The target is a putative zinc finger/helix-turn-helix protein of the YgiT family, from Eubacteriales.

Target sequence: MRKITFDKNLRNLRKMYGMSMSDLGKIINVSKQSISKYENGCYPSFHIVTSIAEYFNYSLDDLVYGDIESDPDKDSLKFLNFLDQKLDVLKKEVNLFNKEINLKIDDAKREIFKSVEIKDTNSK

Starting nanobody (VHH), numbered sequentially along the chain: QVQLQESGGGLVQPGGSLRLSCIASGRTSSIGVMGWFRQVPGKERTFVSGIGWNTGITYYVNSVKGRFTISRDRAKNTVYLQMNSLKPEDTAVYYCAAVDKYTNQEYWGQGTQVTVSS

A model of the two together, with the target as the first chain:
Amino acid sequence: MRKITFDKNLRNLRKMYGMSMSDLGKIINVSKQSISKYENGCYPSFHIVTSIAEYFNYSLDDLVYGDIESDPDKDSLKFLNFLDQKLDVLKKEVNLFNKEINLKIDDAKREIFKSVEIKDTNSK
Amino acid sequence: QVQLQESGGGLVQPGGSLRLSCIASGRTSSIGVMGWFRQVPGKERTFVSGIGWNTGITYYVNSVKGRFTISRDRAKNTVYLQMNSLKPEDTAVYYCAAVDKYTNQEYWGQGTQVTVSS
Repeated sequence: MRKITFDKNLRNLRKMYGMSMSDLGKIINVSKQSISKYENGCYPSFHIVTSIAEYFNYSLDDLVYGDIESDPDKDSLKFLNFLDQKLDVLKKEVNLFNKEINLKIDDAKREIFKSVEIKDTNSK
Repeated sequence: QVQLQESGGGLVQPGGSLRLSCIASGRTSSIGVMGWFRQVPGKERTFVSGIGWNTGITYYVNSVKGRFTISRDRAKNTVYLQMNSLKPEDTAVYYCAAVDKYTNQEYWGQGTQVTVSS
């Protein structure tokens, strides 16, 4: 029977990615105390395990039974993959925000021009 | 299923330069990052440098910072490693690697030999 290494792997992933227990708890929607318990052999429900696997882009097999190292050189491409994706999402959010601002500016310009036209017509 | 093909290895004198290339083919739209590892006979394969495919974020091990530069051309599905100021300790087989954006599945090239000696 394969040895479950989830508690060690979770701790190593969290530390590798520079996250506090509170940071991870917010992402997975559990308390800091729950993360501490999970990292010390109190295994969570299946849906929490799957949420962690999905967030870090790890297979369930690697997360539960693998040997995830805290050494950044050994897992550096997987870490870069995670970082690149988070940065790409942030860039897309900033772009969408800029588009929303430009639409509001365009709407304001239209309202101003309508007001000028109405005043022009009425000042005869 | 991503296939990786390295080129550009060879023999060079200390202080010289080489440029490695790695072309990806197959399901290249799923690539999240690409990078380079190297292996000296009898030792474990070690990370050298990597680049994020979407943002171009880079990472280098300390022993190569300032000497090696990683870059990518997304249109050609190619990653490059410019290696300057080469030292005998850089002698190794260099492997191209890629990681799937969503699954972290790893793909590896067959390696290219780099030898730095007089």

All structures and binding outcomes described here are computed predictions, with no experimental measurement behind them.

## Trial 1: N104S

N104S, when placed in the starting design, is predicted to shift binding unfavorably. In CDR3 of the binder, Asn104 hydrogen-bonds to the backbone of target Asn57 and to target Asn81, and rests against target Lys78. The serine variant cannot be placed on the target with confidence, so its contacts are unknown. Serine is polar but shorter, and probably cannot span the gap that the asparagine amide bridges. The starting design remains the incumbent, the best design so far.

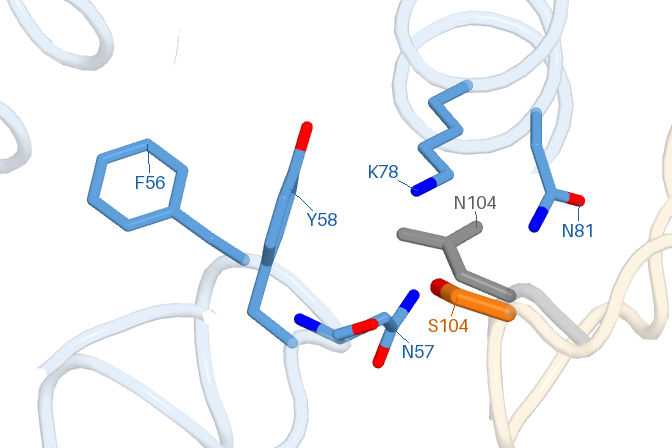
N104S laid onto the starting pose near target Asn57, Lys78 and Asn81, with the old side chain gray, the new one orange and target residues blue. Here and below, any dashes link polar atoms that lie close in one sampled model; the text counts only contacts that most of the models share.

## Trial 2: T55R

The T55R mutant is classified as affinity-reducing by prediction. Binder Thr55, in CDR2, hydrogen-bonds to target Asp84 through both backbone and side chain, and packs against target Leu87 and Asp88. Although the nearby acids might seem to invite arginine, the variant yields no reliable pose. A long, charged side chain may be a poor match for the partly nonpolar surface around Leu87. The incumbent is unchanged.

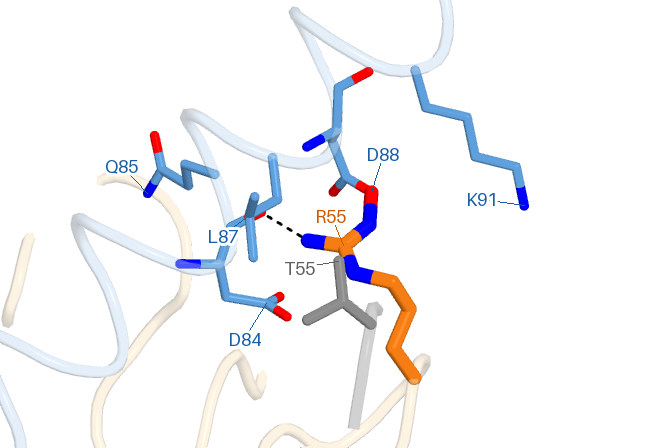
T55R beside target Asp84, Leu87, Asp88 and Lys91.

## Trial 3: V33T and K101E

With V33T and K101E, the binder appears in the model to bind the target more tightly. In CDR1, Val33 lies against target Leu77, Leu80 and Asn81. Threonine, of similar size, keeps the contacts with Leu80 and Asn81 and hydrogen-bonds to the Leu77 backbone. In CDR3, Glu101 retains the backbone hydrogen bond that Lys101 makes to target Asn81, but loses the contacts with target Gln85.

Elsewhere, the backbone of binder Trp53 gains a hydrogen bond to target Asp84, and binder Asn104 gains a backbone-to-backbone bond with target Asn57. Neither mutation is tested alone, so the improvement belongs to the pair. Both are carried into the new incumbent.

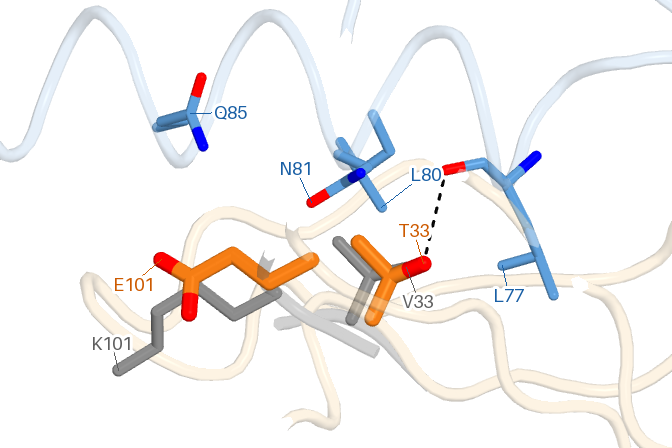
V33T and K101E with target Leu77, Leu80, Asn81 and Gln85.

## Trial 4: N54R

When N54R is introduced, the predicted complex is weaker. Binder Asn54, in CDR2, makes a backbone hydrogen bond to target Asp84 and touches target Asp88. Arginine preserves both and forms a salt bridge with Asp88, but also brings its positive charge close to target Lys92. Across the interface, binder Asn104 loses its packing and its backbone-to-backbone bond with target Asn57. Repulsion and the loosened CDR3 plausibly outweigh the salt bridge, and the mutation is dropped.

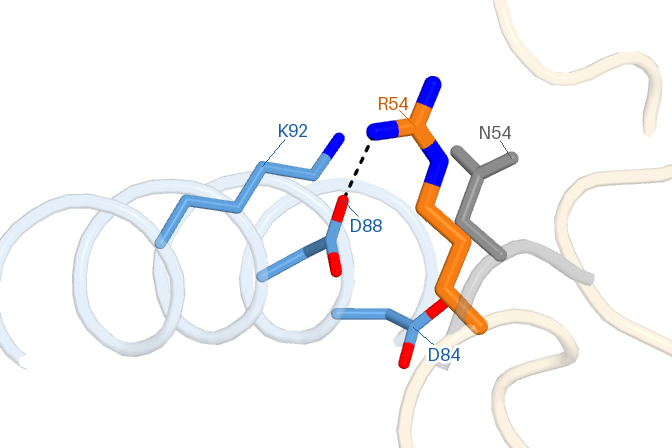
N54R near target Asp84, Asp88 and Lys92.

## Trial 5: T33A

Placed in the incumbent, T33A shifts predicted binding favorably. Alanine gives up the hydrogen bond from binder Thr33 to the backbone of target Leu77, along with the contact with target Leu80, and sits against Leu77 and Asn81. The binder's framework residue Phe47 also loses contact with Leu77.

These losses do not explain the gain. One possibility is that space is tight here and a methyl group lets the target helix settle more comfortably. The hydrogen bond from threonine is evidently dispensable in the model. Ala33 joins Glu101 in the incumbent.

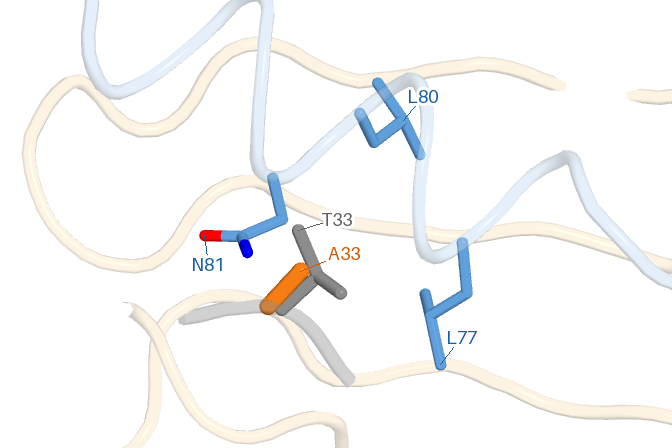
T33A facing target Leu77, Leu80 and Asn81.

## Trial 6: T55L

The predicted classification of the T55L mutant is affinity-enhancing. Leucine cannot make the side-chain hydrogen bond of binder Thr55 to target Asp84, but it keeps the backbone bond and the packing against target Asp84, Leu87 and Asp88. In the surrounding loop, the binder's Gly56 gains a backbone bond to Asp84 as Trp53 loses one, and Ile57 picks up contact with target Leu80.

Leucine probably offers Leu87 a better hydrophobic partner than either threonine or arginine, while the CDR2 backbone continues to satisfy Asp84. The incumbent now carries Ala33, Leu55 and Glu101.

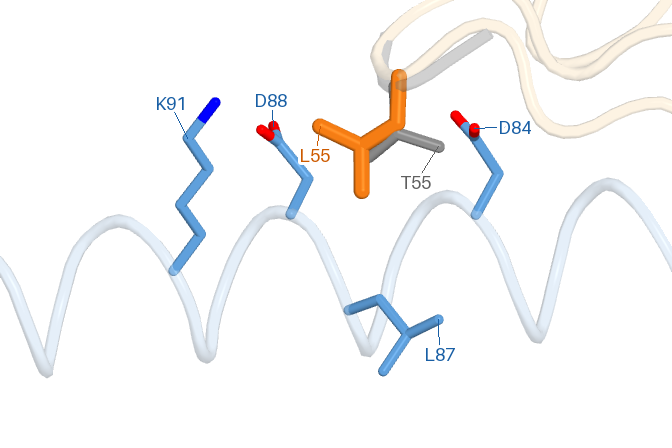
T55L with target Asp84, Leu87, Asp88 and Lys91.

## Trial 7: L55R and I57H

With L55R and I57H, the modelled binder appears to hold the target less tightly. Binder Arg55 keeps the backbone bond to target Asp84 and forms a salt bridge with Asp88, but it leaves Leu87 and approaches the like charge of Lys91. Binder Ile57, also in CDR2, covers target Leu80, Leu83 and Asp84, whereas histidine touches only Leu87. Binder Asn54 also loses contact with target Asp88, and Glu101 loses a backbone bond to target Gln85 that is present in the incumbent.

Poorer coverage of the target's leucines is a likely cause. The two effects cannot be separated, although arginine at position 55 also fares poorly in trial 2. Neither mutation is kept.

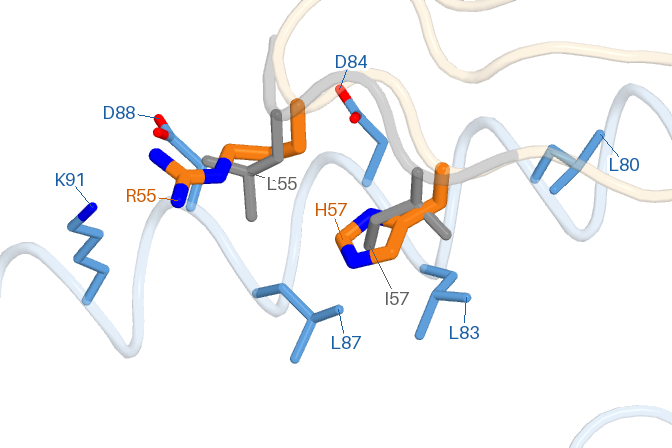
L55R and I57H along target Leu80, Leu83, Asp84, Leu87, Asp88 and Lys91.

## Trial 8: Y102R and N104L

When Y102R and N104L are introduced into CDR3, the computed complex is far weaker. Binder Tyr102 only grazes target Asn57, Tyr58 and Gln85, and arginine only grazes Asn57. The change at position 104 is more extensive, as leucine loses the hydrogen bonds to target Asn57 and Asn81 and the contact with Lys78, lying against Tyr58 instead. The backbone bond from binder Asp100 to target Asn81 also disappears.

New contacts, from binder Phe37 to target Lys74 and from binder Tyr59 to target Leu80, do not compensate. Loss of the amide is the likelier cause, but this pair does not isolate it. The incumbent stands.

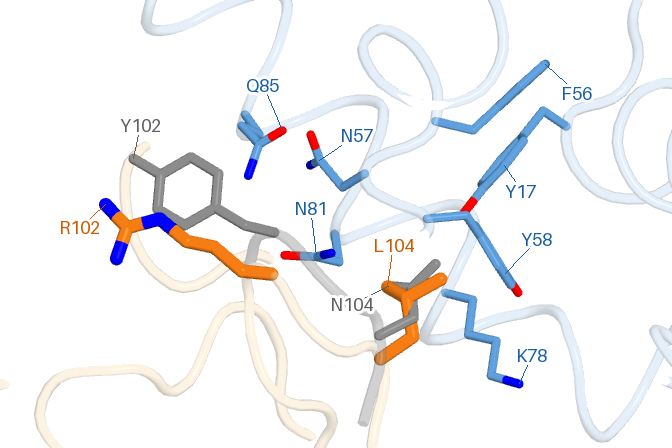
Y102R and N104L near target Asn57, Tyr58, Lys78, Asn81 and Gln85.

## Trial 9: I57M

I57M, when placed in the incumbent, leaves predicted binding about where it was. Like binder Ile57, methionine packs against target Leu83 and Asp84, but it exchanges contact with Leu80 for contact with Leu87. The patch seems to accept either hydrophobic shape, with one leucine contact substituting for another. Ile57 is retained.

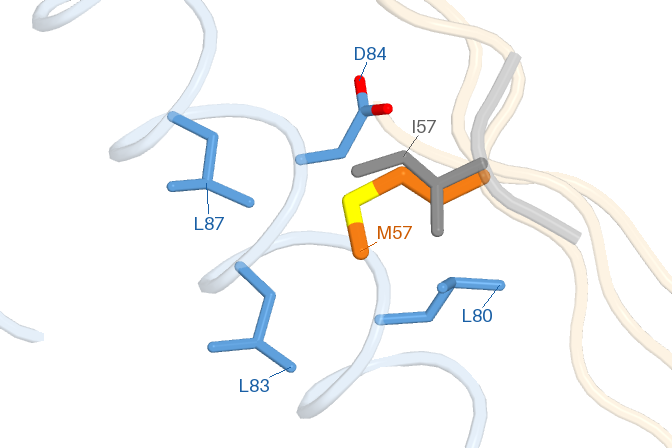
I57M against target Leu80, Leu83, Asp84 and Leu87.

## Trial 10: A33Y

The A33Y mutant is classified, by prediction, as strongly affinity-reducing. In the incumbent, binder Ala33 sits directly against target Asn81. With tyrosine, no dependable pose emerges. An aromatic ring probably cannot fit between CDR1 and the target helix, in keeping with the benefit of shrinking this residue in trial 5. Ala33 stays.

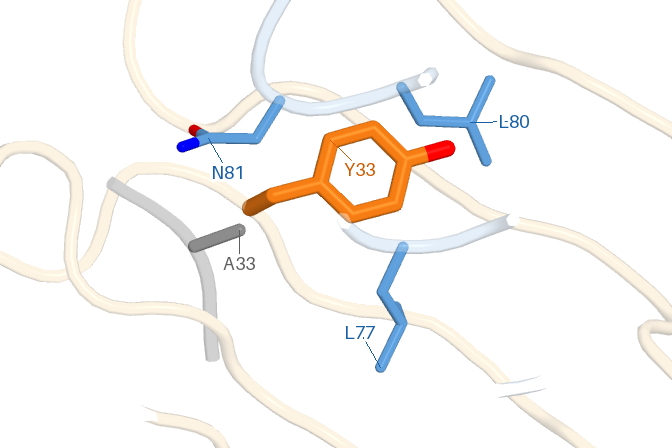
A33Y next to target Leu77, Leu80 and Asn81.

## Trial 11: G32A and A97Y

With G32A and A97Y, the binder appears in the prediction to bind much less tightly. Binder Gly32, in CDR1, makes only glancing contact with target Asn81 and Asp84, as does Ala97, at the base of CDR3, with target Leu77. The double mutant has no well-defined pose. Both mutations add bulk near the helix, and replacing glycine also restricts the backbone, so either could be responsible. Both are discarded.

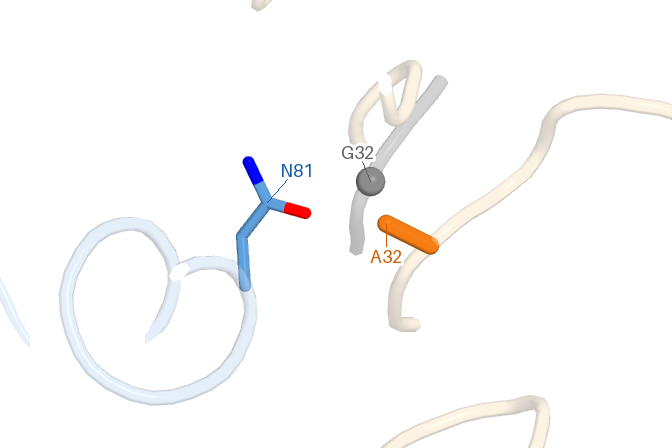
G32A beside target Asn81.

## Trial 12: Y102E

When Y102E is introduced, the modelled complex is weaker. Binder Tyr102 lies at the edge of the interface, brushing target Asn57, Tyr58 and Gln85. Glutamate still brushes Asn57 and Tyr58, and binder Tyr59 gains contact with target Leu80. Such small changes do not account for the result, and the incumbent keeps its tyrosine.

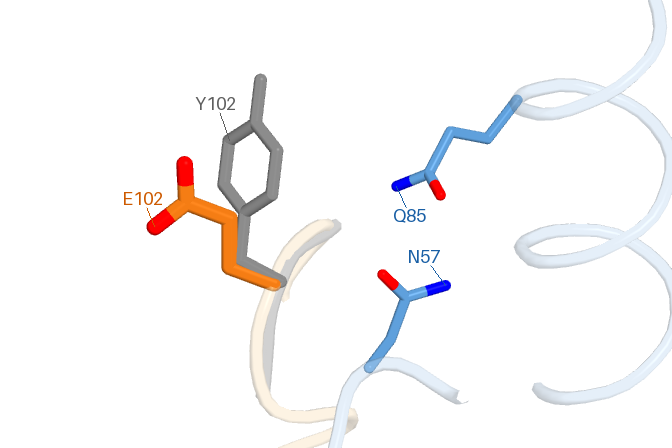
Y102E near target Asn57 and Gln85.

## Trial 13: V99S

Placed in the incumbent, V99S shifts predicted binding unfavorably. Binder Val99, in CDR3, packs against target Leu77 and Asn81, while serine reaches only Leu77. Target Leu80 also loses contact with binder Ile57 and gains it with Tyr59. The smaller, polar side chain probably leaves a space that valine fills, so the benefit of shrinking position 33 does not extend here. Val99 is retained.

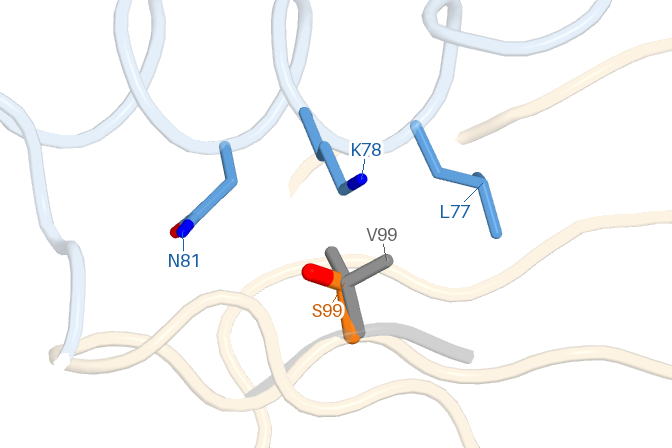
V99S with target Leu77, Lys78 and Asn81.

## Trial 14: N104V

Prediction classifies the N104V mutant as strongly affinity-reducing. Valine preserves the contact of binder Asn104 with target Lys78 but none of its hydrogen bonds to target Asn57 and Asn81. Binder Asp100 again loses its backbone bond to Asn81, and a new contact between binder Val99 and Lys78 does not make up the deficit.

This single mutation shows that replacing Asn104 is enough to disrupt the modelled CDR3 network. Together with the serine and leucine variants, it suggests that both the reach and the polarity of the amide matter. The incumbent is unchanged.

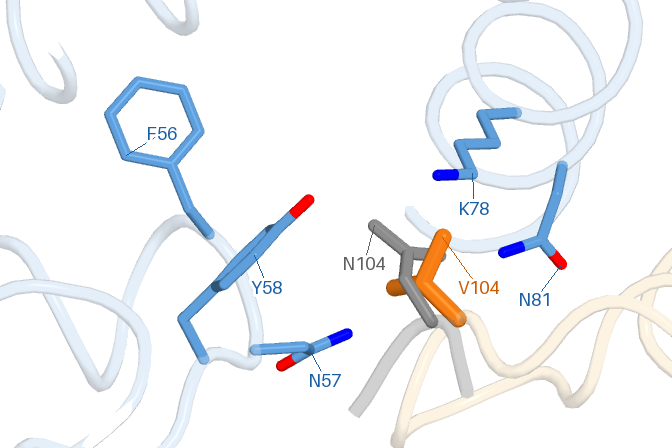
N104V among target Asn57, Tyr58, Lys78 and Asn81.

## Trial 15: A33I

With A33I, the binder's predicted hold on the target appears far looser. Binder Ala33 fits against target Asn81, whereas the isoleucine variant cannot be positioned reliably. Hydrophobicity alone seems insufficient, despite the nearby target Leu77 and Leu80. Valine and threonine permit a pose in earlier backgrounds, alanine improves on threonine, and the larger isoleucine and tyrosine give no clear pose, which points to a size limit. Ala33 is kept.

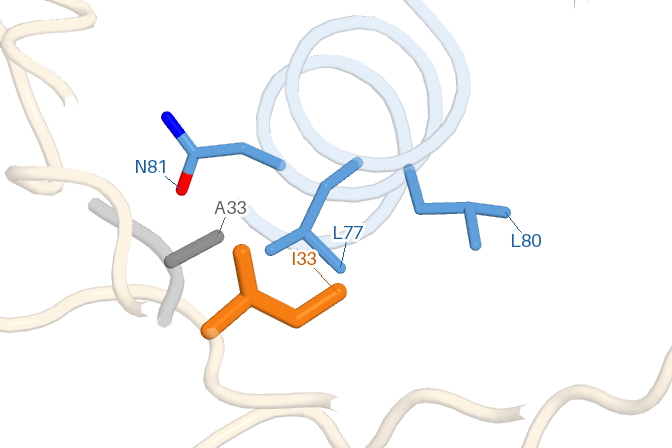
A33I facing target Leu77, Leu80 and Asn81.

## Trial 16: T103N

When T103N is introduced, the predicted complex is essentially no different. Binder Thr103, in CDR3, only skims the target loop at Asn57, Tyr58 and Ser59. Asparagine packs against Ser59 without evident benefit, as might be expected for a polar exchange at the rim. The incumbent stands.

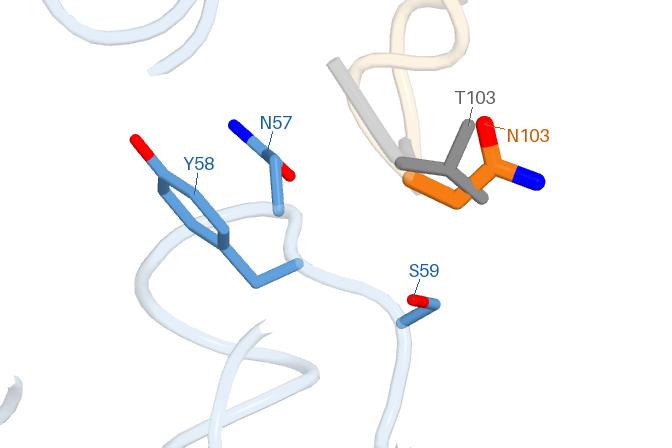
T103N beside target Asn57, Tyr58 and Ser59.

## Final design and target preferences

The best design is the incumbent from trial 6, which differs from the start by V33A, T55L and K101E. It is predicted to bind far better than the starting nanobody, with moderate confidence in the modelled interface.

Final sequence: QVQLQESGGGLVQPGGSLRLSCIASGRTSSIGAMGWFRQVPGKERTFVSGIGWNLGITYYVNSVKGRFTISRDRAKNTVYLQMNSLKPEDTAVYYCAAVDEYTNQEYWGQGTQVTVSS

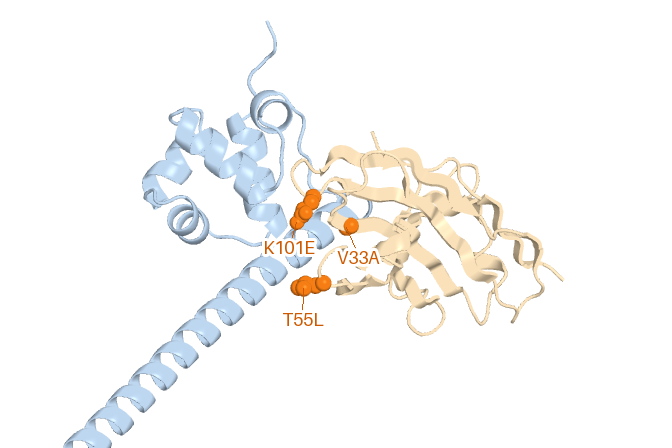
The final complex, with the target pale blue, the binder pale orange and the side chains that differ from the start as orange spheres.

The predictions favor a binder that covers the target helix's Leu77, Leu80, Leu83 and Leu87 with nonpolar side chains. In the binder, these are leucine at 55, isoleucine or methionine at 57 and valine at 99, supported by the untested framework residues Phe37 and Phe47. Position 33 does best with a small side chain, alanine.

The main polar anchors are target Asp84, held by the backbone of binder residues 54 to 56, and target Asn81 and Asn57, held by the CDR3 backbone and binder Asn104. Every tested replacement of that asparagine scores worse in prediction. Binder Glu106 supplies a salt bridge to target Lys78 but is never varied, and the separate contribution of Glu101 is unresolved. At the rim, position 103 accepts threonine or asparagine, while position 102 prefers tyrosine to glutamate.

The predictions disfavor bulk at binder position 33, the combined enlargement of 32 and 97, and serine at 99. They also disfavor arginine at 54 or 55, where a salt bridge to target Asp88 comes with a close approach to target Lys92 or Lys91.